# Mutating an antibody Fv against a LuxR-type helix-turn-helix protein

A glycine at the end of a helix marked this binding site: with no side chain, it left its backbone open to a partner. It belonged to the target, an HTH luxR-type domain-containing protein from Actinomycetes. All structures and binding outcomes described here were computed, and none came from an assay.

Target sequence: MPETIVSTPALTPREKQVLTLLVGGETNWNIGRQLGISRHTVDTHLRRLRDKTGTTNRTQLVALALQRGYLS

Starting Fv: VH: QITLKESGPTLVKPTQTLTLTCSFSGFSLSTSGTIVGWIRQPPGKALEWLALIAGNDIKLHTTSLKTRLTISKDTSKNQVVLTMTNMDPVDTATYYCARIRIKFGKPIQGFDIWGQGTTVTVSS VL: ELVLTQPPSVSAAPGQKVTISCSGSSSDMGRAYVSWYQQLPGTAPKLLIYDNNKRPSGIPDRFSGSKSGTSATLGITGLQTGDEADYYCGTLYVLNGDNVFGGGTELTVL

The two are predicted to dock like this:
């Protein structure tokens, strides 16, 4: 099923950092450690990322990130 | 030196389940930014991506085969395993495993290192 | 959904230049990271180009890549008989059955 036609929102630099580490196989805990933020803050970024991208889980978010080039 | 090698049966019968193992060395799935995937190629035909798995156990499967595919890993053994159920003669192909590297601030894309492939024939 | 279309075959003489196109079926191609793979007869694919135009270590500069709009192009100059192979464009795939690879192009060196 194709993605919706909703425009792609701009990601903040921190959102890109979190997303890149997630796609690269890091746990939320390790993402927090590498970025110097709490796991709860990572969870908040991931929730915002899902909201912005219209995805409902980590797998969909990762799949979209790989397809749409959000990771540069 | 980085290598990947596919192993498993070379002949299966229709309806059987195929299990393939990718054994790799020179890198680990516990290393940040490392993903392993599976691609197949029917004889004389194009490459077809099947699945991938990352160190945090995030998995993606090609939509058309999602219900038949399972991918798993054993990080301590440097192995990734693909299982495909209900094999059919159209699934005859060479099966490859390959690596993707992802690093913040660097270009992403592509399978940078491939195994040599293992040919699986599905025949009665 | 993104489908990548390549010409089935191209040919050129040794020493010449050849280009191989990879046309994306949708505007998503504009955001895609395109890779190119060489598959010599009887061997596994080998990465030639990633991120549209970058070469991995060990790939000579006579291989080049570019992307404009919904189309990507692999260029090969100074063509050698050893370049006779199948060439695939690809992009990392996401949900909904999108094809990660183009259909492939057979390069013949005459």
């Amino acid at each position: 099923m194709p993605e919706t036609i909703v425009s792609t929102p701009a990601l903040t630099p921190r959102e890109k950092q979190v997303l890149t580490l997630l796609v690269g196989g890091e746990t939320n805990w390790n993402i927090g450690r590498q970025l110097g933020i709490s796991r709860h803050t990572v969870d908040t970024h991931l929730r915002r990322l899902r909201d912005k991208t219209g995805t409902t889980n980590r797998t969909q978010l990762v799949a979209l990130a790989l397809q749409r080039g959000y990771l540069s | 030196q980085i290598t990947l090698k596919e192993s498993g049966p070379t002949l299966v019968k229709p309806t059987q389940t195929l299990t393939l193992t990718c054994s790799f060395s020179g890198f680990s799935l516990s290393t940040s930014g490392t993903i392993v995937g599976w691609i197949r190629q029917p004889p004389g035909k194009a490459l077809e991506w099947l699945a991938l798995i990352a160190g945090n156990d995030i998995k993606l499967h090609t939509t058309s085969l999602k219900t038949r595919l399972t991918i798993s890993k054993d990080t301590s053994k440097n192995q990734v395993v693909l299982t495909m159920t209900n094999m059919d003669p159209v699934d005859t192909a060479t099966y490859y495993c390959a690596r993707i590297r992802i690093k913040f601030g660097k270009p992403i894309q592509g399978f940078d290192i491939w195994g040599q492939g293992t040919t699986v024939t599905v025949s009665s | 959904e993104l489908v990548l279309t390549q010409p089935p075959s191209v040919s050129a003489a040794p020493g010449q230049k050849v280009t191989i196109s990879c046309s994306g079926s949708s505007s998503d191609m504009g955001r895609a990271y395109v890779s190119w793979y060489q598959q010599l007869p009887g061997t596994a694919p080998k990465l030639l180009i990633y991120d549209n135009n970058k070469r991995p270590s060990g790939i000579p500069d006579r291989f080049s890549g570019s992307k404009s709009g919904t189309s990507a192009t692999l260029g090969i100059t100074g063509l050698q008989t050893g370049d006779e192979a199948d060439y695939y464009c690809g992009t990392l795939y996401v949900l909904n059955g999108d094809n990660v690879f183009g259909g492939g192009t057979e390069l013949t060196v005459l």

Residues were numbered sequentially along each chain, not by an antibody scheme. Binder residues carry a VH or VL label, and unlabelled residues are the target's.

In the starting model, that glycine, Gly24, formed backbone hydrogen bonds with VH Gly33 and VH Thr34. CDR-H2 met the adjoining loop, CDR-H3 lay along the helix bearing Thr20 and Val23, and VL covered the stretch around Ala63 and Arg68.

## VH I58Y

VH I58Y was worth a look, because it severely impaired predicted binding. In CDR-H2, the isoleucine had nestled against Leu22, Arg58 and Val62. The variant could not be placed reliably on the target, perhaps because this patch had no room for an aromatic ring. The starting design remained the running best.

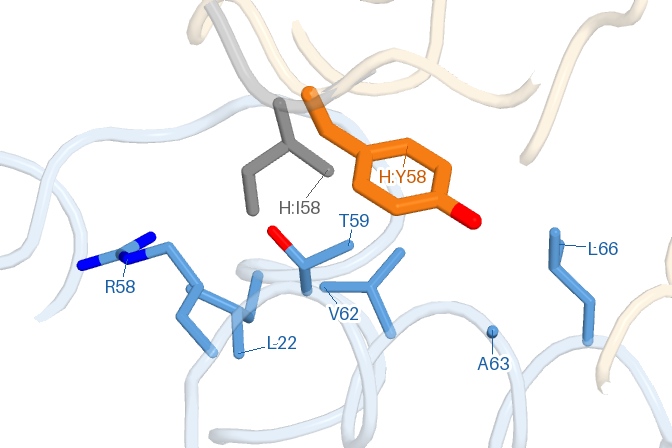
VH I58Y, with the old side chain in gray, the new one in orange, and target residues including Leu22, Arg58 and Val62 in blue. Throughout, dashed lines are the polar contacts of just the one model drawn; a bond that most other predictions lack is treated as absent in the text.

## VH Q109F

In terms of predicted binding, VH Q109F made the binder inferior to the running best. This CDR-H3 glutamine had made no lasting contact with the target, and the variant's placement was uncertain, so contacts did not explain the loss. The glutamine stayed.

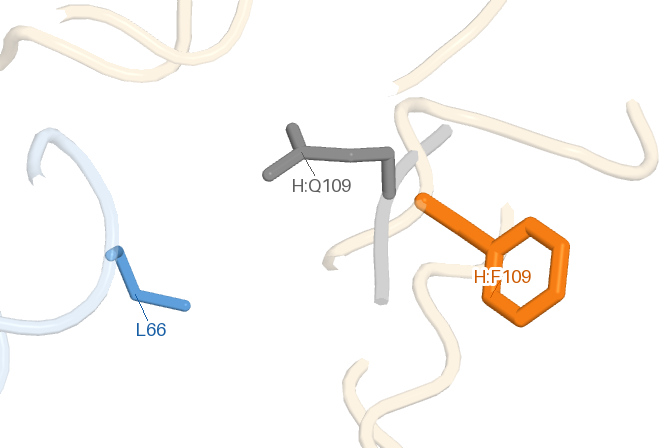
VH Q109F, shown with target Leu66.

## VH G33Y + VH L60Q

After VH G33Y + VH L60Q, the binder was expected to hold the target more loosely than the running best did. VH Gly33 had bonded to the Gly24 backbone, and VH Leu60 had rested on Ala63. No dependable complex emerged. Tyrosine may have crowded the backbone pairing, or polar glutamine may have suited the alanine poorly. Both were dropped.

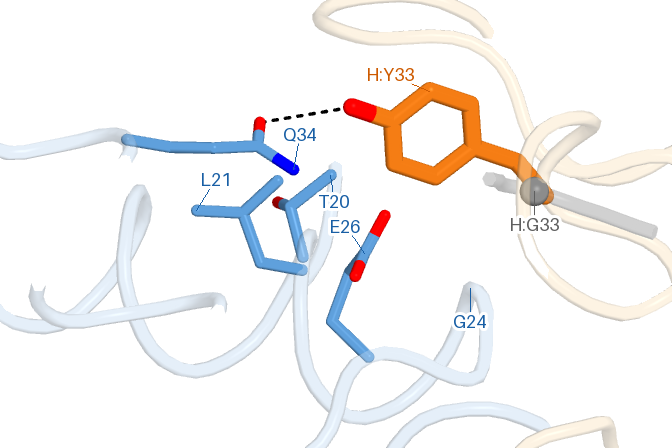
VH G33Y near target Leu21, Gly24 and Glu26.

## VH I102F + VL R31W

VH I102F + VL R31W deserved a look, because it weakened computed binding. VH Ile102 in CDR-H3 had touched Val23, while VL Arg31 in CDR-L1 had lain against Arg68. Either large ring could have disturbed the fit, but the binding geometry was too uncertain to say which. Neither mutation was kept.

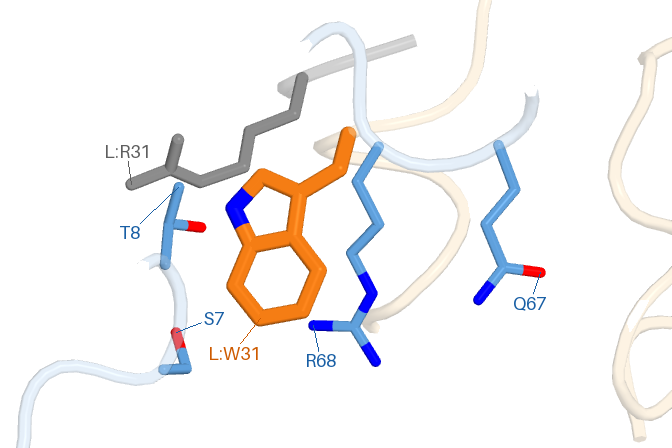
VL R31W near target Thr8, Gln67 and Arg68.

## VH T34Q + VH N56Q

For binding the target, VH T34Q + VH N56Q was predicted to be far inferior to the running best. VH Thr34 had paired with the Gly24 backbone, and VH Asn56 had hydrogen-bonded to the backbones of Leu22, Gly25 and Glu26. Such bonds depend on precise spacing, which longer side chains may have upset, although no reliable arrangement was found to confirm this. The pair was discarded.

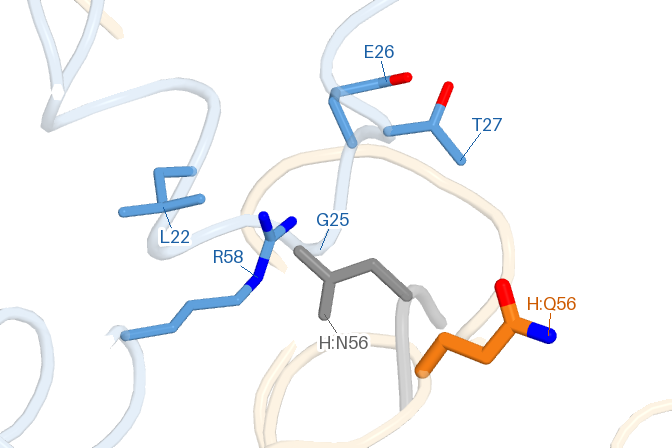
VH N56Q beside target Leu22, Gly25 and Glu26.

## VH F104L

After VH F104L, the modelled binder held the target more tightly than the running best did. In CDR-H3, phenylalanine had covered Lys16, Gln17 and Thr20, whereas leucine reached Gln17, Thr20 and Leu21. VH Gly105 gained a backbone hydrogen bond with Ser72, though VH Ser32 lost its packing against Glu26. The smaller, still nonpolar side chain probably settled better along the helix. This variant became the running best.

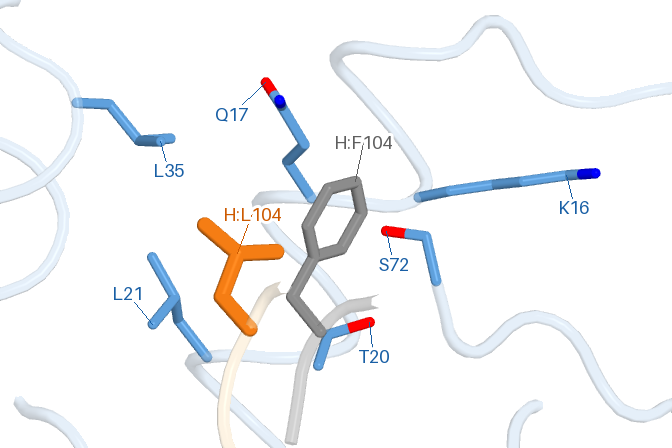
VH F104L with target Lys16, Gln17, Thr20 and Leu21.

## VH N56L + VL Y33P

VH N56L + VL Y33P merited attention, because it improved predicted binding. VH Leu56 gave up the asparagine's hydrogen bonds and found no stable contact. In CDR-L1, the tyrosine had bonded to the backbones of Gly69 and Leu71, while proline sat against Arg68 and Gly69.

Elsewhere, packing appeared between VH Ile35 and Leu66, VH Ile102 and Gly24, and VH Ser32 and Glu26. VH Thr34 and VH Gly105 lost their backbone bonds, and VH Ile58 left Leu22. A shift in overall fit may have outweighed these losses, but neither mutation could be credited alone. Both were carried forward.

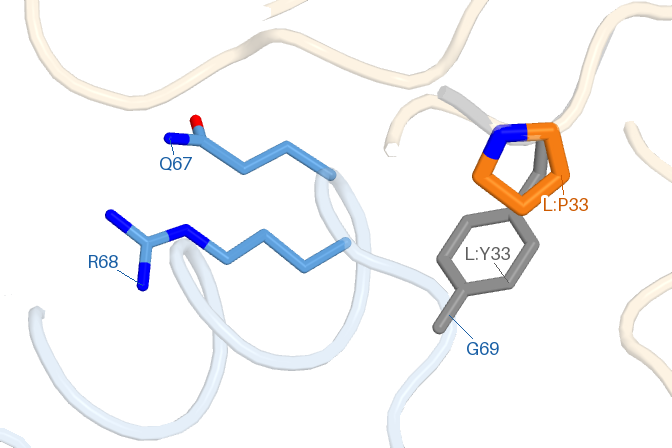
VL Y33P near target Gln67, Arg68 and Gly69, with the old binder laid onto the new pose.

## VH I102H

In computed binding, VH I102H left the binder far inferior to the running best. Isoleucine had covered Thr20, Val23 and Gly24. Histidine touched Thr20, Val23 and Leu71 and hydrogen-bonded to the Thr20 backbone, but VH Ile35 lost Leu66 and VH Leu104 lost Gln17. The new bond apparently could not pay for putting a polar ring in largely nonpolar surroundings. The mutation was rejected.

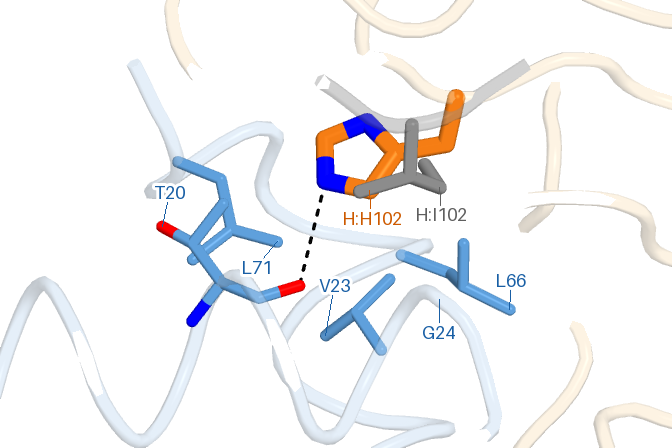
VH I102H among target Thr20, Val23, Gly24 and Leu71.

## VH A54L + VH L104I

After VH A54L + VH L104I, the predicted hold was looser than that of the running best. VH Ala54 in CDR-H2 had only grazed Val23 and Gly25, and leucine made fuller contact with them. However, VH Ile104 kept Thr20 while losing Gln17 and Leu21, possibly because isoleucine branches closer to the backbone. Other losses included the backbone bond between VL Leu92 and Gln67. Neither mutation was retained.

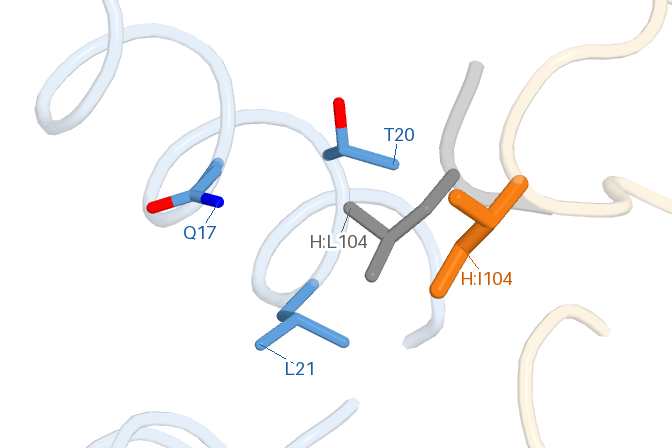
VH L104I beside target Gln17, Thr20 and Leu21.

## VH L60T + VL P33D

VH L60T + VL P33D was worth examining, because it sharply reduced predicted binding. VH Leu60 had rested on Thr59 and Ala63, and VL Pro33 on Arg68 and Gly69. Both mutations replaced nonpolar surface with polar groups. An aspartate might have paired with Arg68, but no trustworthy complex emerged to show it. The running best stood.

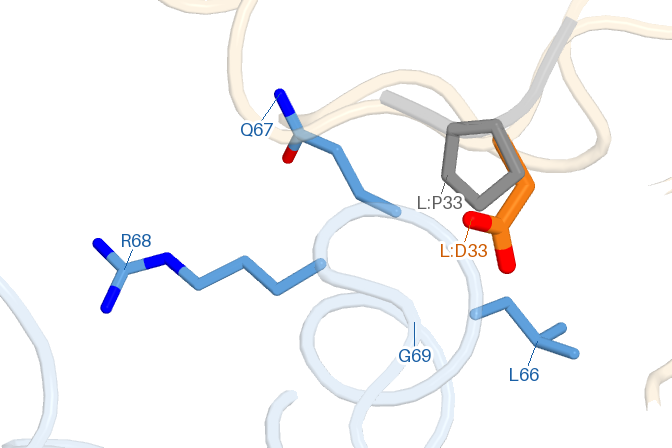
VL P33D near target Gln67, Arg68 and Gly69.

## VH I102L + VL Y93F

In terms of expected binding, VH I102L + VL Y93F put the binder far below the running best. VH Ile102 had contacted Thr20, Val23 and Gly24, and VL Tyr93 in CDR-L3 had leaned on Gln67. Both mutations looked conservative, moving a branch and removing a hydroxyl, yet the variant had no well-defined placement. The cause remained unclear, and both were dropped.

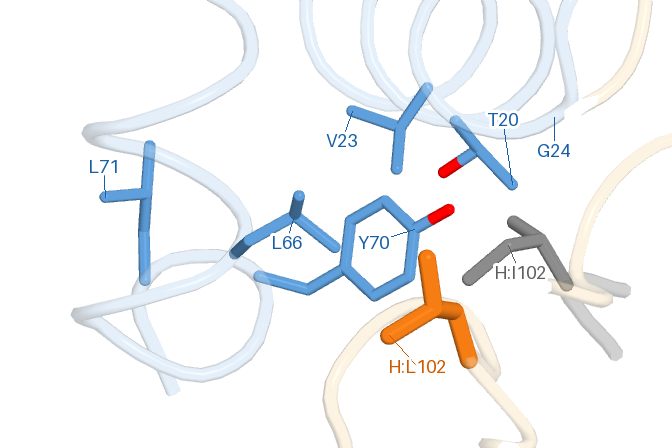
VH I102L among target Thr20, Val23 and Gly24.

## VH L60I + VL Y93W

After VH L60I + VL Y93W, the binder was predicted to hold on about as tightly as the running best did. VH Ile60 preserved the contacts with Thr59 and Ala63, and VL Trp93 kept Gln67 while reaching Arg68. Lost packing of VH Ser32 against Glu26 and VH Ile35 against Leu66 may have offset that addition. The running best was unchanged.

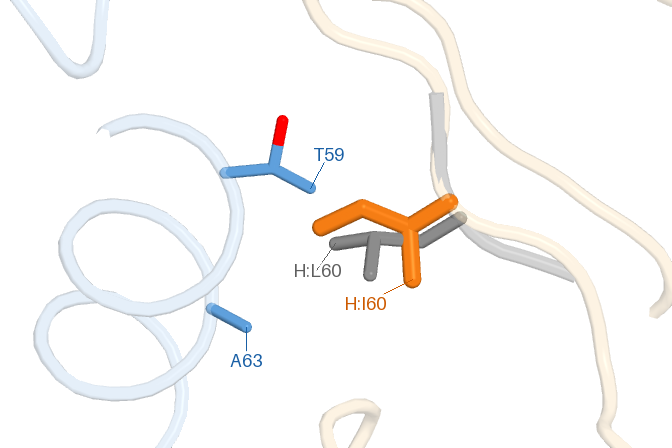
VH L60I beside target Thr59 and Ala63.

## VH I108F + VL L95V

VH I108F + VL L95V deserved attention, because it greatly impaired modelled binding. In CDR-H3, VH Ile108 had spanned Leu66 and Leu71, but phenylalanine met only Leu66. VL Leu95 had covered Gln60 and Ala63 and bonded through its backbone to Gln67, whereas valine merely brushed Gln67, presumably lacking the reach. Both positions lost contact, so neither could be singled out, and the pair was discarded.

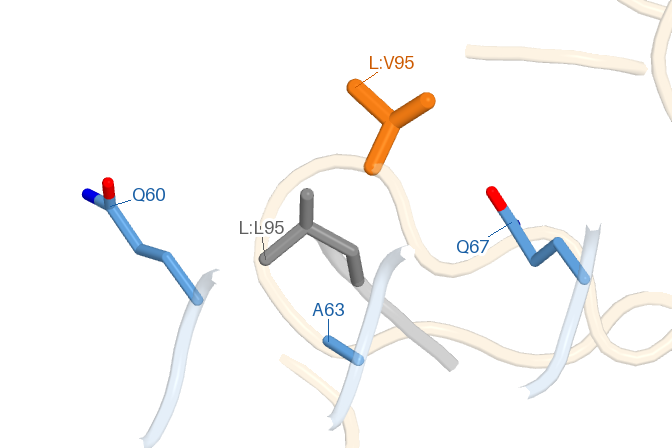
VL L95V with target Gln60, Ala63 and Gln67.

## VH S32R + VH L104N

For predicted binding, VH S32R + VH L104N made the binder far inferior to the running best. In CDR-H1, arginine still lay against Glu26 but traded the serine's hydrogen bond there for one to Gln34. VH Asn104 retained Thr20 and lost Gln17 and Leu21, suggesting that a polar side chain of similar size was a poor substitute for leucine. The arginine may also have contributed, and neither was kept.

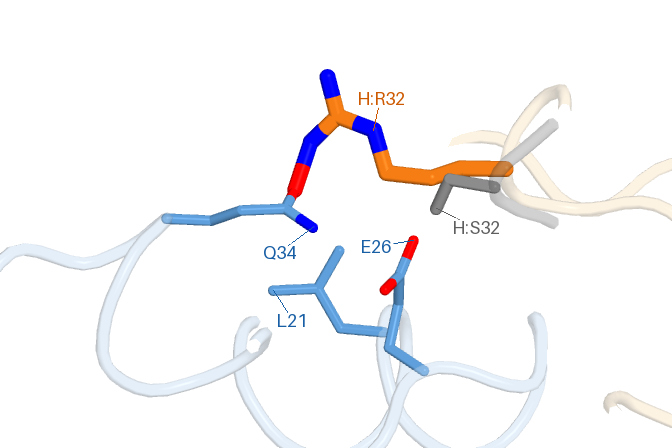
VH S32R near target Leu21, Glu26 and Gln34.

## VH L56N + VH I102V

After VH L56N + VH I102V, the binder was expected to grip the target more tightly than the running best did. Where leucine had made no stable contact, the restored asparagine bonded again to the backbones of Leu22, Gly25 and Glu26, and its own backbone bonded to Arg58. VH Thr34 regained its bond with Gly24. VH Val102 gave up Thr20 but kept Val23 and Gly24. The recovered bonds plausibly helped, though their effect was not separated from that of the smaller valine. Both mutations were kept.

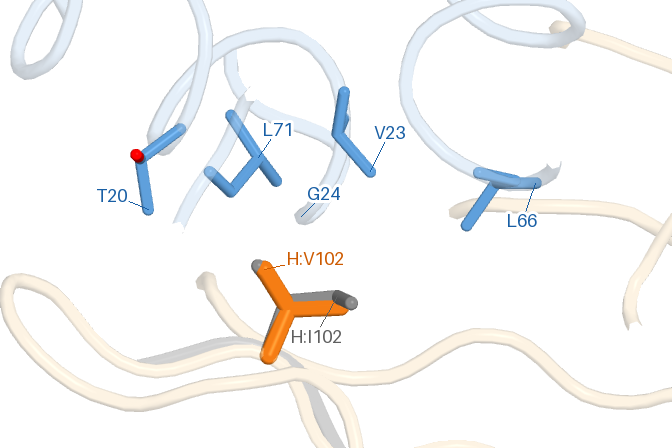
VH I102V among target Thr20, Val23 and Gly24.

## What the predictions favored

The overall best design carried VH I102V + VH F104L + VL Y33P, with VH Asn56 back in place. Its predicted binding was far better than that of the starting Fv, and its interface was modelled with confidence.

Final Fv: VH: QITLKESGPTLVKPTQTLTLTCSFSGFSLSTSGTIVGWIRQPPGKALEWLALIAGNDIKLHTTSLKTRLTISKDTSKNQVVLTMTNMDPVDTATYYCARIRVKLGKPIQGFDIWGQGTTVTVSS VL: ELVLTQPPSVSAAPGQKVTISCSGSSSDMGRAPVSWYQQLPGTAPKLLIYDNNKRPSGIPDRFSGSKSGTSATLGITGLQTGDEADYYCGTLYVLNGDNVFGGGTELTVL

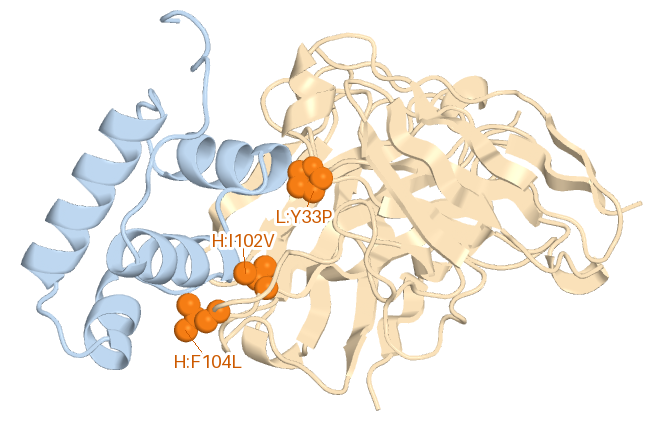
The final complex, with the target in pale blue, the binder in pale orange, and side chains that differ from the start as orange spheres.

The predictions favored backbone hydrogen bonds around Gly24 and its loop, flanked by compact nonpolar side chains on the helices. VH Gly33, VH Thr34 and VH Asn56 supplied those bonds, although one improved variant managed without the asparagine.

Along the Thr20 helix, leucine was preferred at VH 104, the only gain traced to a single mutation. At VH 102, the better designs had valine or isoleucine against Val23. The Ala63 helix was held by aliphatic residues, including VH Ile58, leucine or isoleucine at VH 60, and VL Leu95. Beyond it, VL Pro33 met Gly69 and VH Ile108 met Leu71.

The clearest things to avoid were tyrosine at VH 58, histidine at VH 102 and phenylalanine at VH 109, each of which lowered predicted binding alone. Paired mutations argued more tentatively against polar residues at VH 60, VH 104 and VL 33, added bulk at the backbone-bonding positions, a ring at VH 108, and a shorter side chain at VL 95.